# Fitting a minibinder to an anti-sigma factor antagonist

An isoleucine marks the binding site on this anti-sigma factor antagonist from Pseudonocardiaceae, offering both a side chain to pack against and a backbone to hydrogen-bond with.

Target sequence: MDRPGVIRPANDRPRASRLSVDTREVDGAVVVEVTGEVDLDTAPRLREAIAVALAETAGGRCVLDLTTVGHLDSAGLTALVDATREAAAQQARLRIVVDANRPVIRPIEITGLNQVLHLYESVDEALDESATS

Starting minibinder: PTIEIEDNEYLLMAEDGLFAVVRHEPGPPPQIIYIIIDPKGKVYEFKDVLELLDKDREFEEEKKYKRKNQ

A model of the two together, with the target as the first chain:
């Protein structure tokens, strides 16, 4: 067996990502469901997934579902802000679903980012434009 | 995770000698003050959360560069 000092990925199965992203279409909207941890190592994958979803939305609604995210640090907050700004630059609105998910809500609230991000309690609420009342 | 340090002060991040703190000041109007203390003890204060996040990103990128080149 050759190798040792240089480990090719073939000798290590790719680790299951600490971040899982699943994208689906609902009533002409694109919903990006995120599970796991958003930090410096995983934030680039989140940002790429959101960028793809924004492009697929083509002027429709893009929803980012964070209800099953278990960890969100400063890199994650930055990714959400960057994605929100990118959507606005395309004249779109990134709708972010947090529900009562404390690992996500708490850092957003203490930083005041709830004034910057467009937050919703459920995917259904985010998809229903008339439910804001 | 966030930790309340004192009434109305929250430690947002603490890594490698870098601290990000958020202070909620009551008053008309209420304000949020964003603070970064770097590893050398220099204090940066902002009234805009986006400036805090940008500054934190600068330090994180510098740490990655420094580790790679040492």
């Amino acid at each position: 067996m050759d190798r040792p000092g240089v480990i090719r990925p073939a000798n290590d199965r790719p680790r299951a990502s600490r971040l899982s992203v699943d994208t689906r279409e609902v009533d002409g909207a694109v919903v990006v469901e995120v599970t796991g941890e958003v930090d410096l190592d995983t934030a680039p994958r989140l940002r790429e997934a959101i960028a793809v979803a924004l492009a697929e939305t083509a002027g429709g609604r893009c929803v980012l579902d964070l209800t099953t995210v278990g960890h969100l640090d400063s890199a994650g907050l930055t990714a959400l802000v960057d994605a929100t700004r990118e959507a606005a630059a395309q004249q779109a609105r990134l709708r972010i679903v947090v529900d009562a998910n404390r690992p996500v809500i708490r850092p957003i609230e203490i930083t005041g980012l709830n004034q910057v991000l467009h937050l919703y309690e459920s995917v259904d609420e985010a998809l229903d434009e008339s439910a804001t009342s | 995770p966030t930790i309340e340090i004192e009434d109305n002060e929250y430690l947002l991040m603490a890594e490698d000698g870098l601290f990000a703190v958020v202070r909620h000041e009551p008053g008309p109007p209420p304000q949020i003050i964003y603070i970064i203390i770097d590893p050398k003890g220099k204090v940066y204060e902002f009234k805009d959360v986006l400036e805090l996040l940008d500054k934190d990103r600068e330090f994180e990128e510098e740490k990655k560069y420094k580790r790679k080149n040492q």

That isoleucine is target I110. Each trial alters the template, meaning the best binder so far, and replacements always refer to binder residues. All structures and outcomes here come from computation, and none has been checked by experiment.

## Trial 1: K64L

Binder K64, on the helix, rests against target L40. What does leucine do here?

Prediction: Stability is essentially unchanged, so the template stays. The binder shifts and L64 finds no lasting partner, while binder L53 picks up target T78 and V81. Gains and losses may cancel.

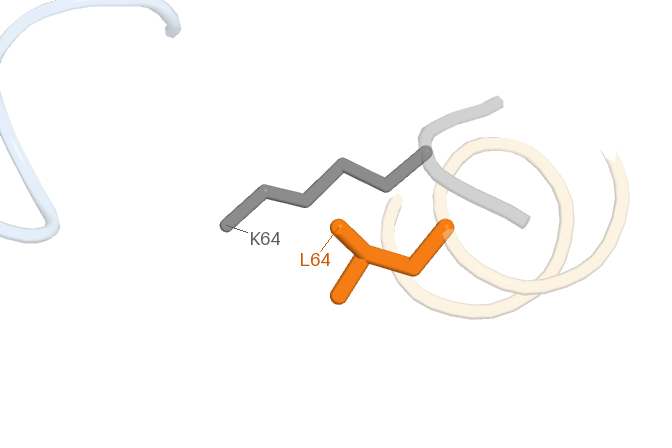
K64L with the old binder overlaid on the new pose, old side chain gray and new orange; target residues, blue in close-ups, are too distant to appear. These views use one predicted model apiece and draw its polar contacts as dashes; some don't hold up in repeat predictions, and the text doesn't count them.

## Trial 2: L50I

On the binder helix, L50 lies against target V81 and R85. Does its isomer isoleucine behave differently?

Prediction: Expected binding is about the same, and L50 stays. The variant's placement is too uncertain to interpret its contacts.

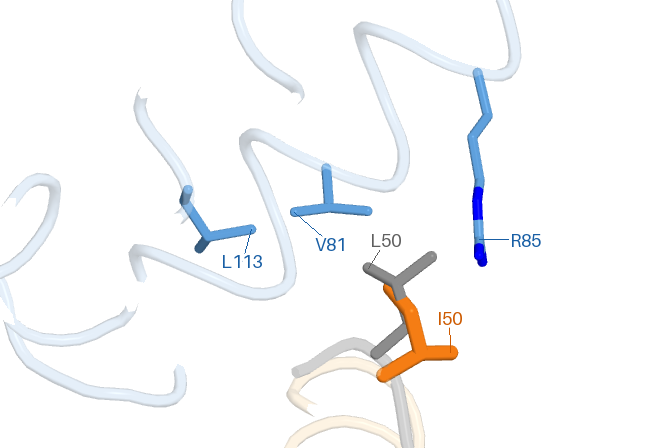
L50I with target V81, R85 and L113.

## Trial 3: E60F

Binder E60, also helical, grazes target L40. What follows from making it phenylalanine?

Prediction: No real change in stability is expected, and E60 remains. In a shifted pose, F60 meets target L40 and A75, but binder R57 nears target R85. Repulsion may offset the added packing.

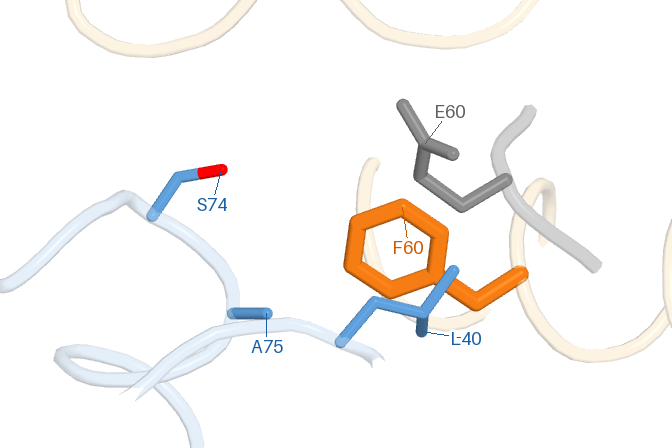
E60F with target L40, S74 and A75.

## Trial 4: V22L and L53H

Binder V22, on the second strand, brushes target I110 and T111, while helical L53 contacts target L77. How do leucine and histidine compare?

Prediction: The pair is predicted to destabilize the complex and is dropped. No reliable pose emerges. Polar histidine may suit this nonpolar spot poorly, but neither replacement is tested alone.

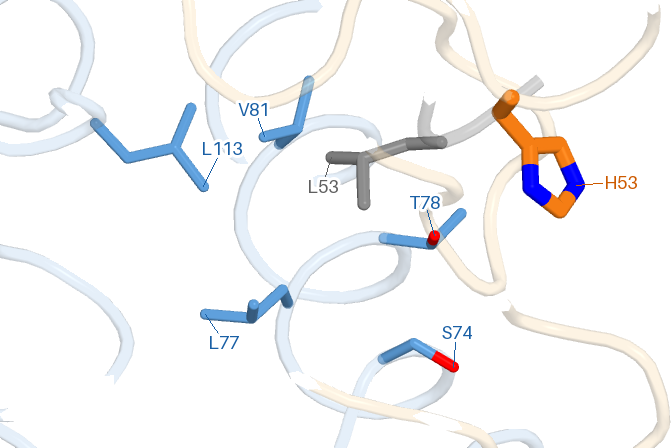
L53H, overlaid on the earlier pose, with target L77, T78 and V81.

## Trial 5: I32L

On the binder's third strand, I32 lightly touches target I110, T111 and G112. Does moving its branch point, as leucine does, matter?

Prediction: A weaker binder is expected, so I32 stays. The new pose is uncertain, and such slight contacts do not explain the loss.

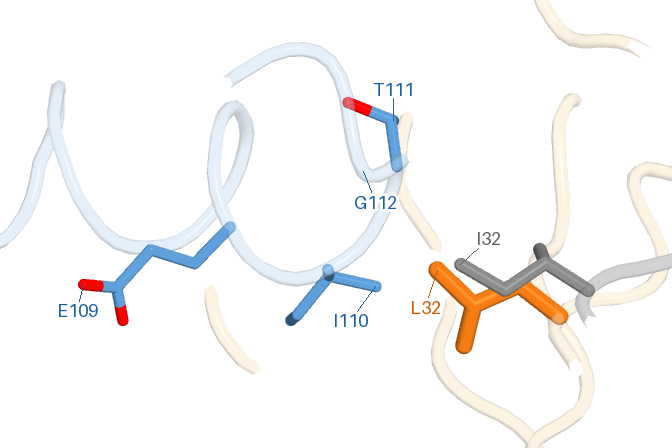
I32L with target E109, I110, T111 and G112.

## Trial 6: A20V

Binder A20, on the second strand, has no consistent target contact. What happens with valine?

Prediction: A20V is predicted to stabilize the complex and enters the template. V20 just reaches target S74. The binder shifts, its L12 gaining target P107 and its T2 leaving target I110. The benefit may come from this reseating.

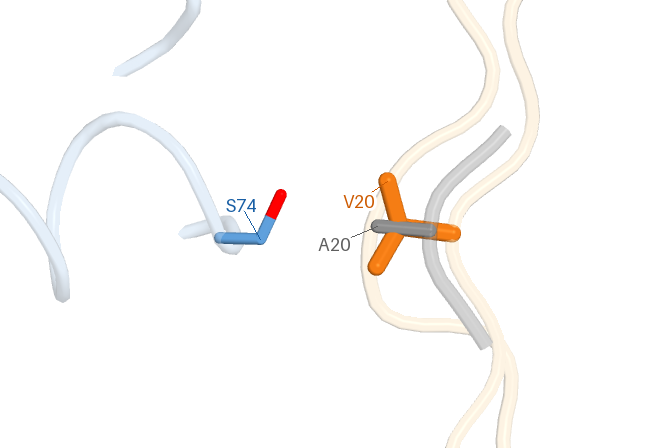
A20V with target S74, the old binder overlaid on the new pose.

## Trial 7: L53I and K64L

Binder L53 now sits against target T78 and V81, while K64 lacks a regular partner. What do isoleucine and leucine do together?

Prediction: This variant is expected to be a stronger binder and becomes the template. I53 keeps the same neighbors, L64 reaches target P44, and binder D54 forms a salt bridge with target R85. The helix may fit more snugly. K64L was neutral on an earlier template, but that cannot settle the credit here.

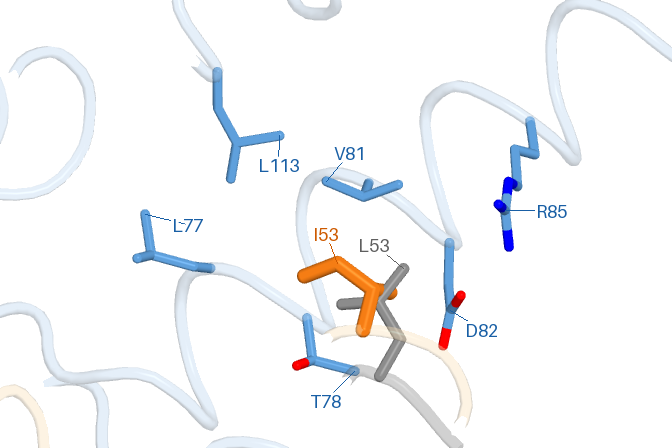
L53I with target T78, V81 and R85.

## Trial 8: V49T and R67K

At opposite ends of the binder helix, V49 contacts target L113 and R67 forms a salt bridge with target D41. How do threonine and lysine fare?

Prediction: Strong destabilization is predicted, and neither is kept. T49 still touches L113 and hydrogen-bonds to the target T111 backbone, but K67 hardly reaches D41. The lost bridge, a polar group beside leucine, or both could be responsible.

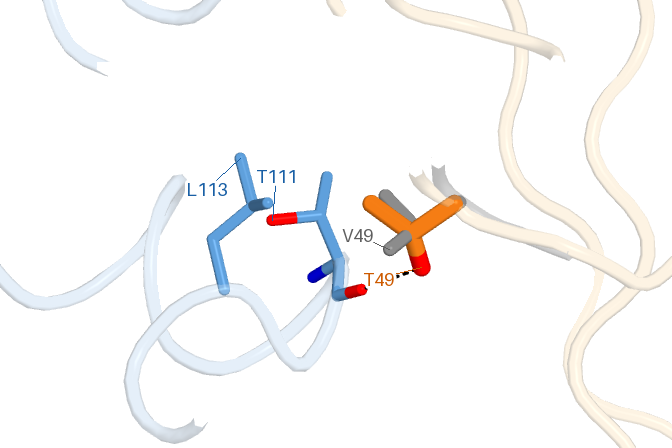
V49T with target T111 and L113, the old binder overlaid on the new pose.

## Trial 9: E60P and R67V

Binder E60 now lies against target L40 and A75 and pairs with target R47, while binder R67 pairs with target D41. What if they become proline and valine?

Prediction: The variant is expected to bind much more weakly and is set aside. Its pose is unresolved. Both replacements remove charges used in salt bridges, and proline may also distort the helix.

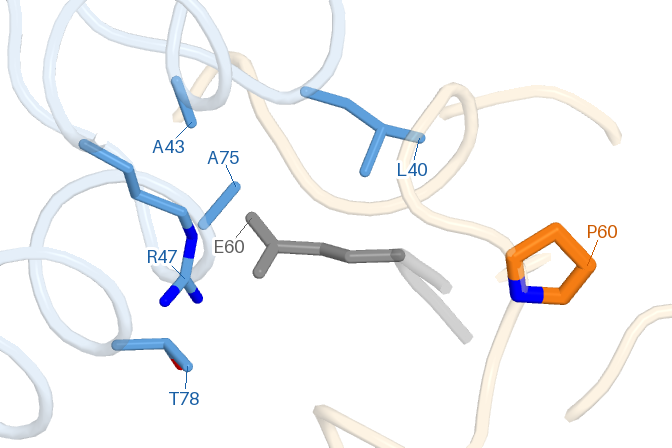
E60P, overlaid on the earlier pose, with target L40, R47 and A75.

## Trial 10: I53M and D54F

Binder I53 contacts target T78 and V81, and neighboring D54 bridges to target R85. What comes of methionine and phenylalanine?

Prediction: Together they are predicted to destabilize the complex greatly, so the template stands. The binder cannot be placed reliably. Phenylalanine cannot form the salt bridge and flexible methionine may pack less well, though their shares are unknown.

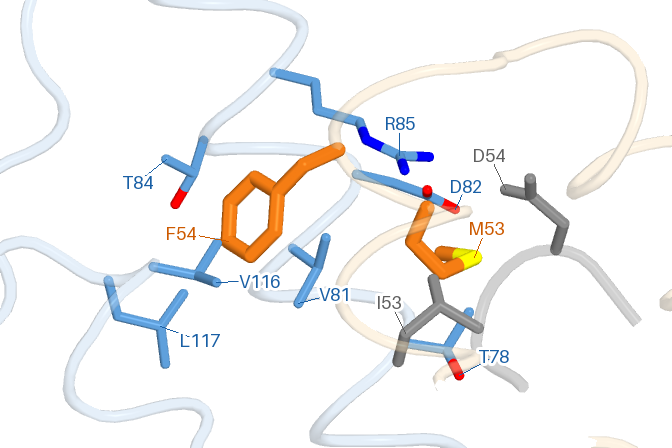
I53M and D54F, overlaid on the earlier pose, with target T78, V81 and R85.

## Trial 11: L12F

Binder L12, on the first strand, nestles against target S74, I110 and T111. How does an aromatic ring compare?

Prediction: Weaker binding is expected, and L12 stays. F12 contacts target P107, I110 and T111, but both it and binder M13 lose S74. The ring may ease the strand away from that serine.

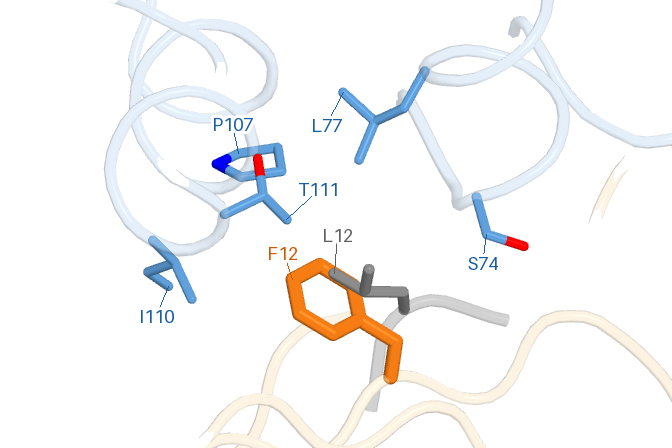
L12F with target S74, P107, I110 and T111.

## Trial 12: L50K

Binder L50 now only skims target V81 and R85. What is the effect of lysine?

Prediction: The complex is predicted to be far less stable, so L50 remains. The binder adopts a different pose, with K50 grazing target S74. Positive charge near target R85 may disfavor the previous arrangement, a problem isoleucine would not have raised.

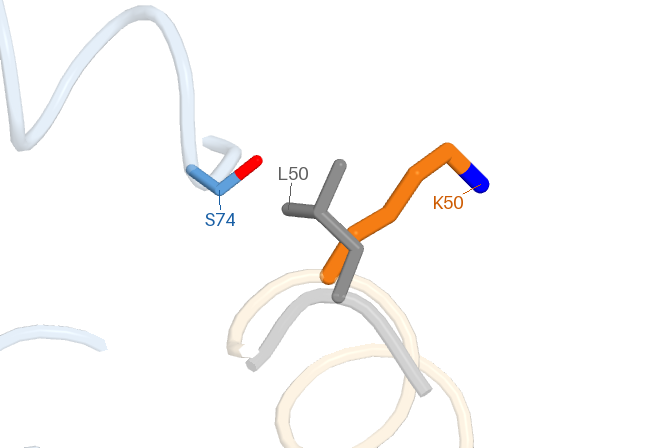
L50K with target S74, the old binder overlaid on the new pose.

## Trial 13: R57Y

Midway along the binder helix, R57 makes a salt bridge with target D82, close to the like charge of target R85. What does tyrosine change?

Prediction: R57Y is expected to be a much weaker binder and is dropped. No dependable pose results. Losing the attraction to D82 probably outweighs any relief from repulsion.

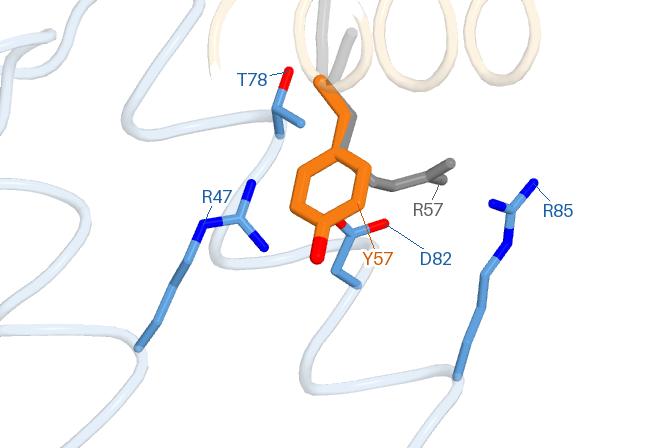
R57Y, overlaid on the earlier pose, with target R47, D82 and R85.

## Trial 14: R57V and L64F

Binder R57 pairs with target D82, and L64 touches target P44. Where do valine and phenylalanine lead?

Prediction: A large predicted loss of stability leaves the template as it is. The new contacts are uncertain. The result again suggests that the D82 bridge matters, although F64 may contribute.

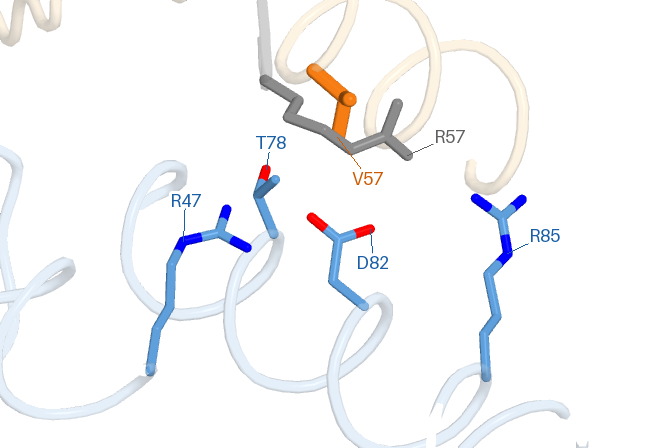
R57V, overlaid on the earlier pose, with target R47, D82 and R85.

## Trial 15: V20R

Binder V20 now presses against target S74. What happens with arginine?

Prediction: Binding is expected to weaken sharply, and V20 stays. The pose is unclear, but a space that favors valine over alanine may not accommodate a long, charged side chain.

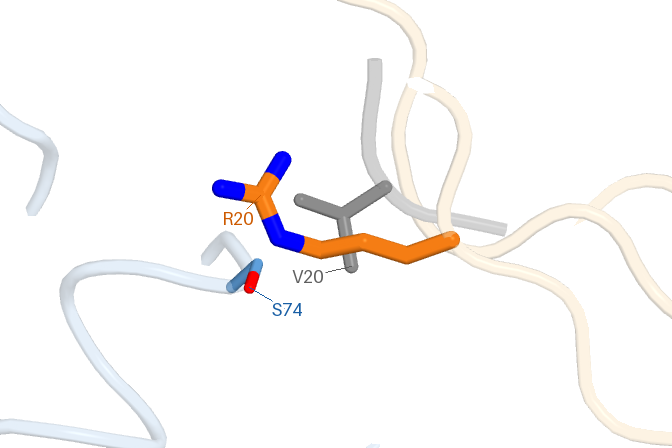
V20R with target S74.

## Trial 16: K63V

On the binder helix, K63 lies against target L40 and forms a salt bridge with target D41. How does valine compare?

Prediction: K63V is predicted to stabilize the complex greatly and joins the template. V63 gives up the bridge but keeps L40, which binder L64 now touches too. Compact nonpolar packing may suit this target loop better, especially as binder R67 still pairs with D41.

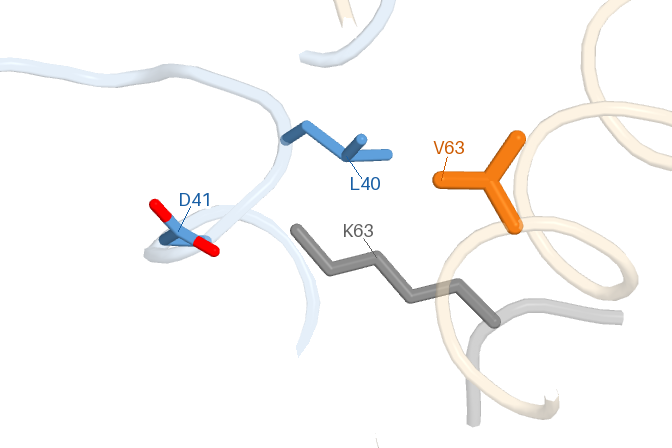
K63V with target L40 and D41.

## Trial 17: H24F and E60Y

Binder H24, on the second strand, touches target I110 and hydrogen-bonds to its backbone. Binder E60 does likewise with target A75 and also contacts target L40. What do phenylalanine and tyrosine bring?

Prediction: A far weaker binder is expected, and neither is adopted. Its placement is unreliable. Phenylalanine cannot make histidine's hydrogen bond, and an earlier template tolerated a ring at position 60, which hints at H24F without isolating it.

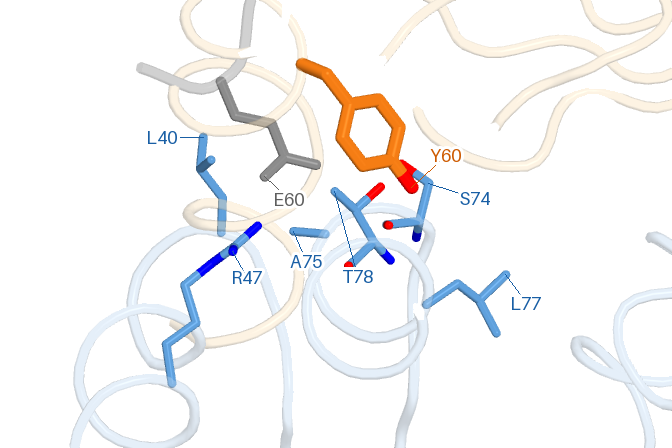
E60Y, overlaid on the earlier pose, with target L40, R47 and A75.

## Trial 18: D56Y

From the binder helix, D56 hydrogen-bonds to target S74 and T78. What if tyrosine takes its place?

Prediction: D56Y is predicted to destabilize the complex severely, so D56 stays. Y56 lies against target S74, A75 and T78 without those bonds, and binder L12 loses its backbone hydrogen bond to S74. The ring probably crowds a closely fitted polar spot.

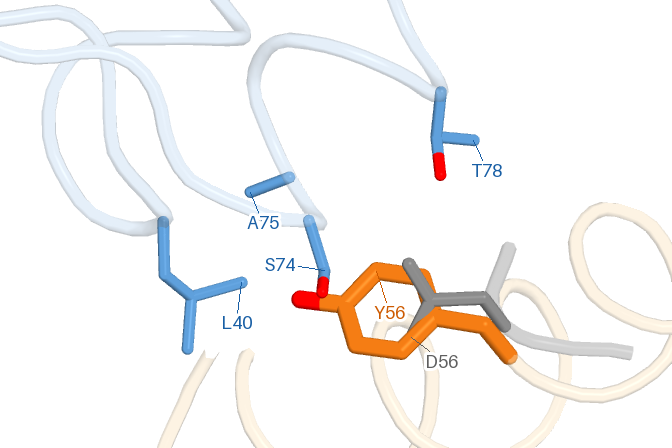
D56Y with target L40, S74, A75 and T78.

## What this target wants

The best design is the template from trial 16, carrying A20V, L53I, K63V and K64L. It is expected to bind far more strongly than the start, and its interface is modelled with confidence.

Final sequence: PTIEIEDNEYLLMAEDGLFVVVRHEPGPPPQIIYIIIDPKGKVYEFKDVLELIDKDREFEEEVLYKRKNQ

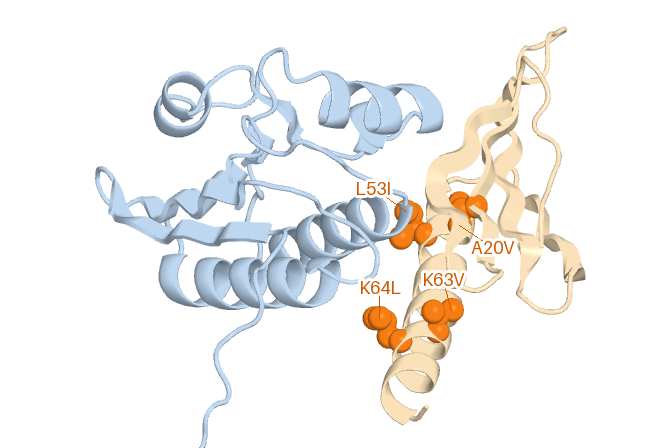
The final complex, target pale blue and binder pale orange, with side chains that differ from the start as orange spheres.

The predictions favor aliphatic side chains at the binder's packing positions: L12 and V20 beside target S74, V49 against target L113, I53 against target T78 and V81, and V63 and L64 around target L40.

They also favor keeping well-placed polar groups. Binder H24 and Y34 hydrogen-bond to the target backbone at I110 and T111, and binder D56 to target S74 and T78. Binder D54, R57 and R67 meet opposite charges at target R85, D82 and D41, respectively. Of these, only D56 and R57 are tested alone.

The predictions argue against aromatic rings at binder positions 12, 56 and 57, leucine at 32, and positive charge at 20 and 50. At position 63, they prefer a small nonpolar side chain even at the cost of a salt bridge.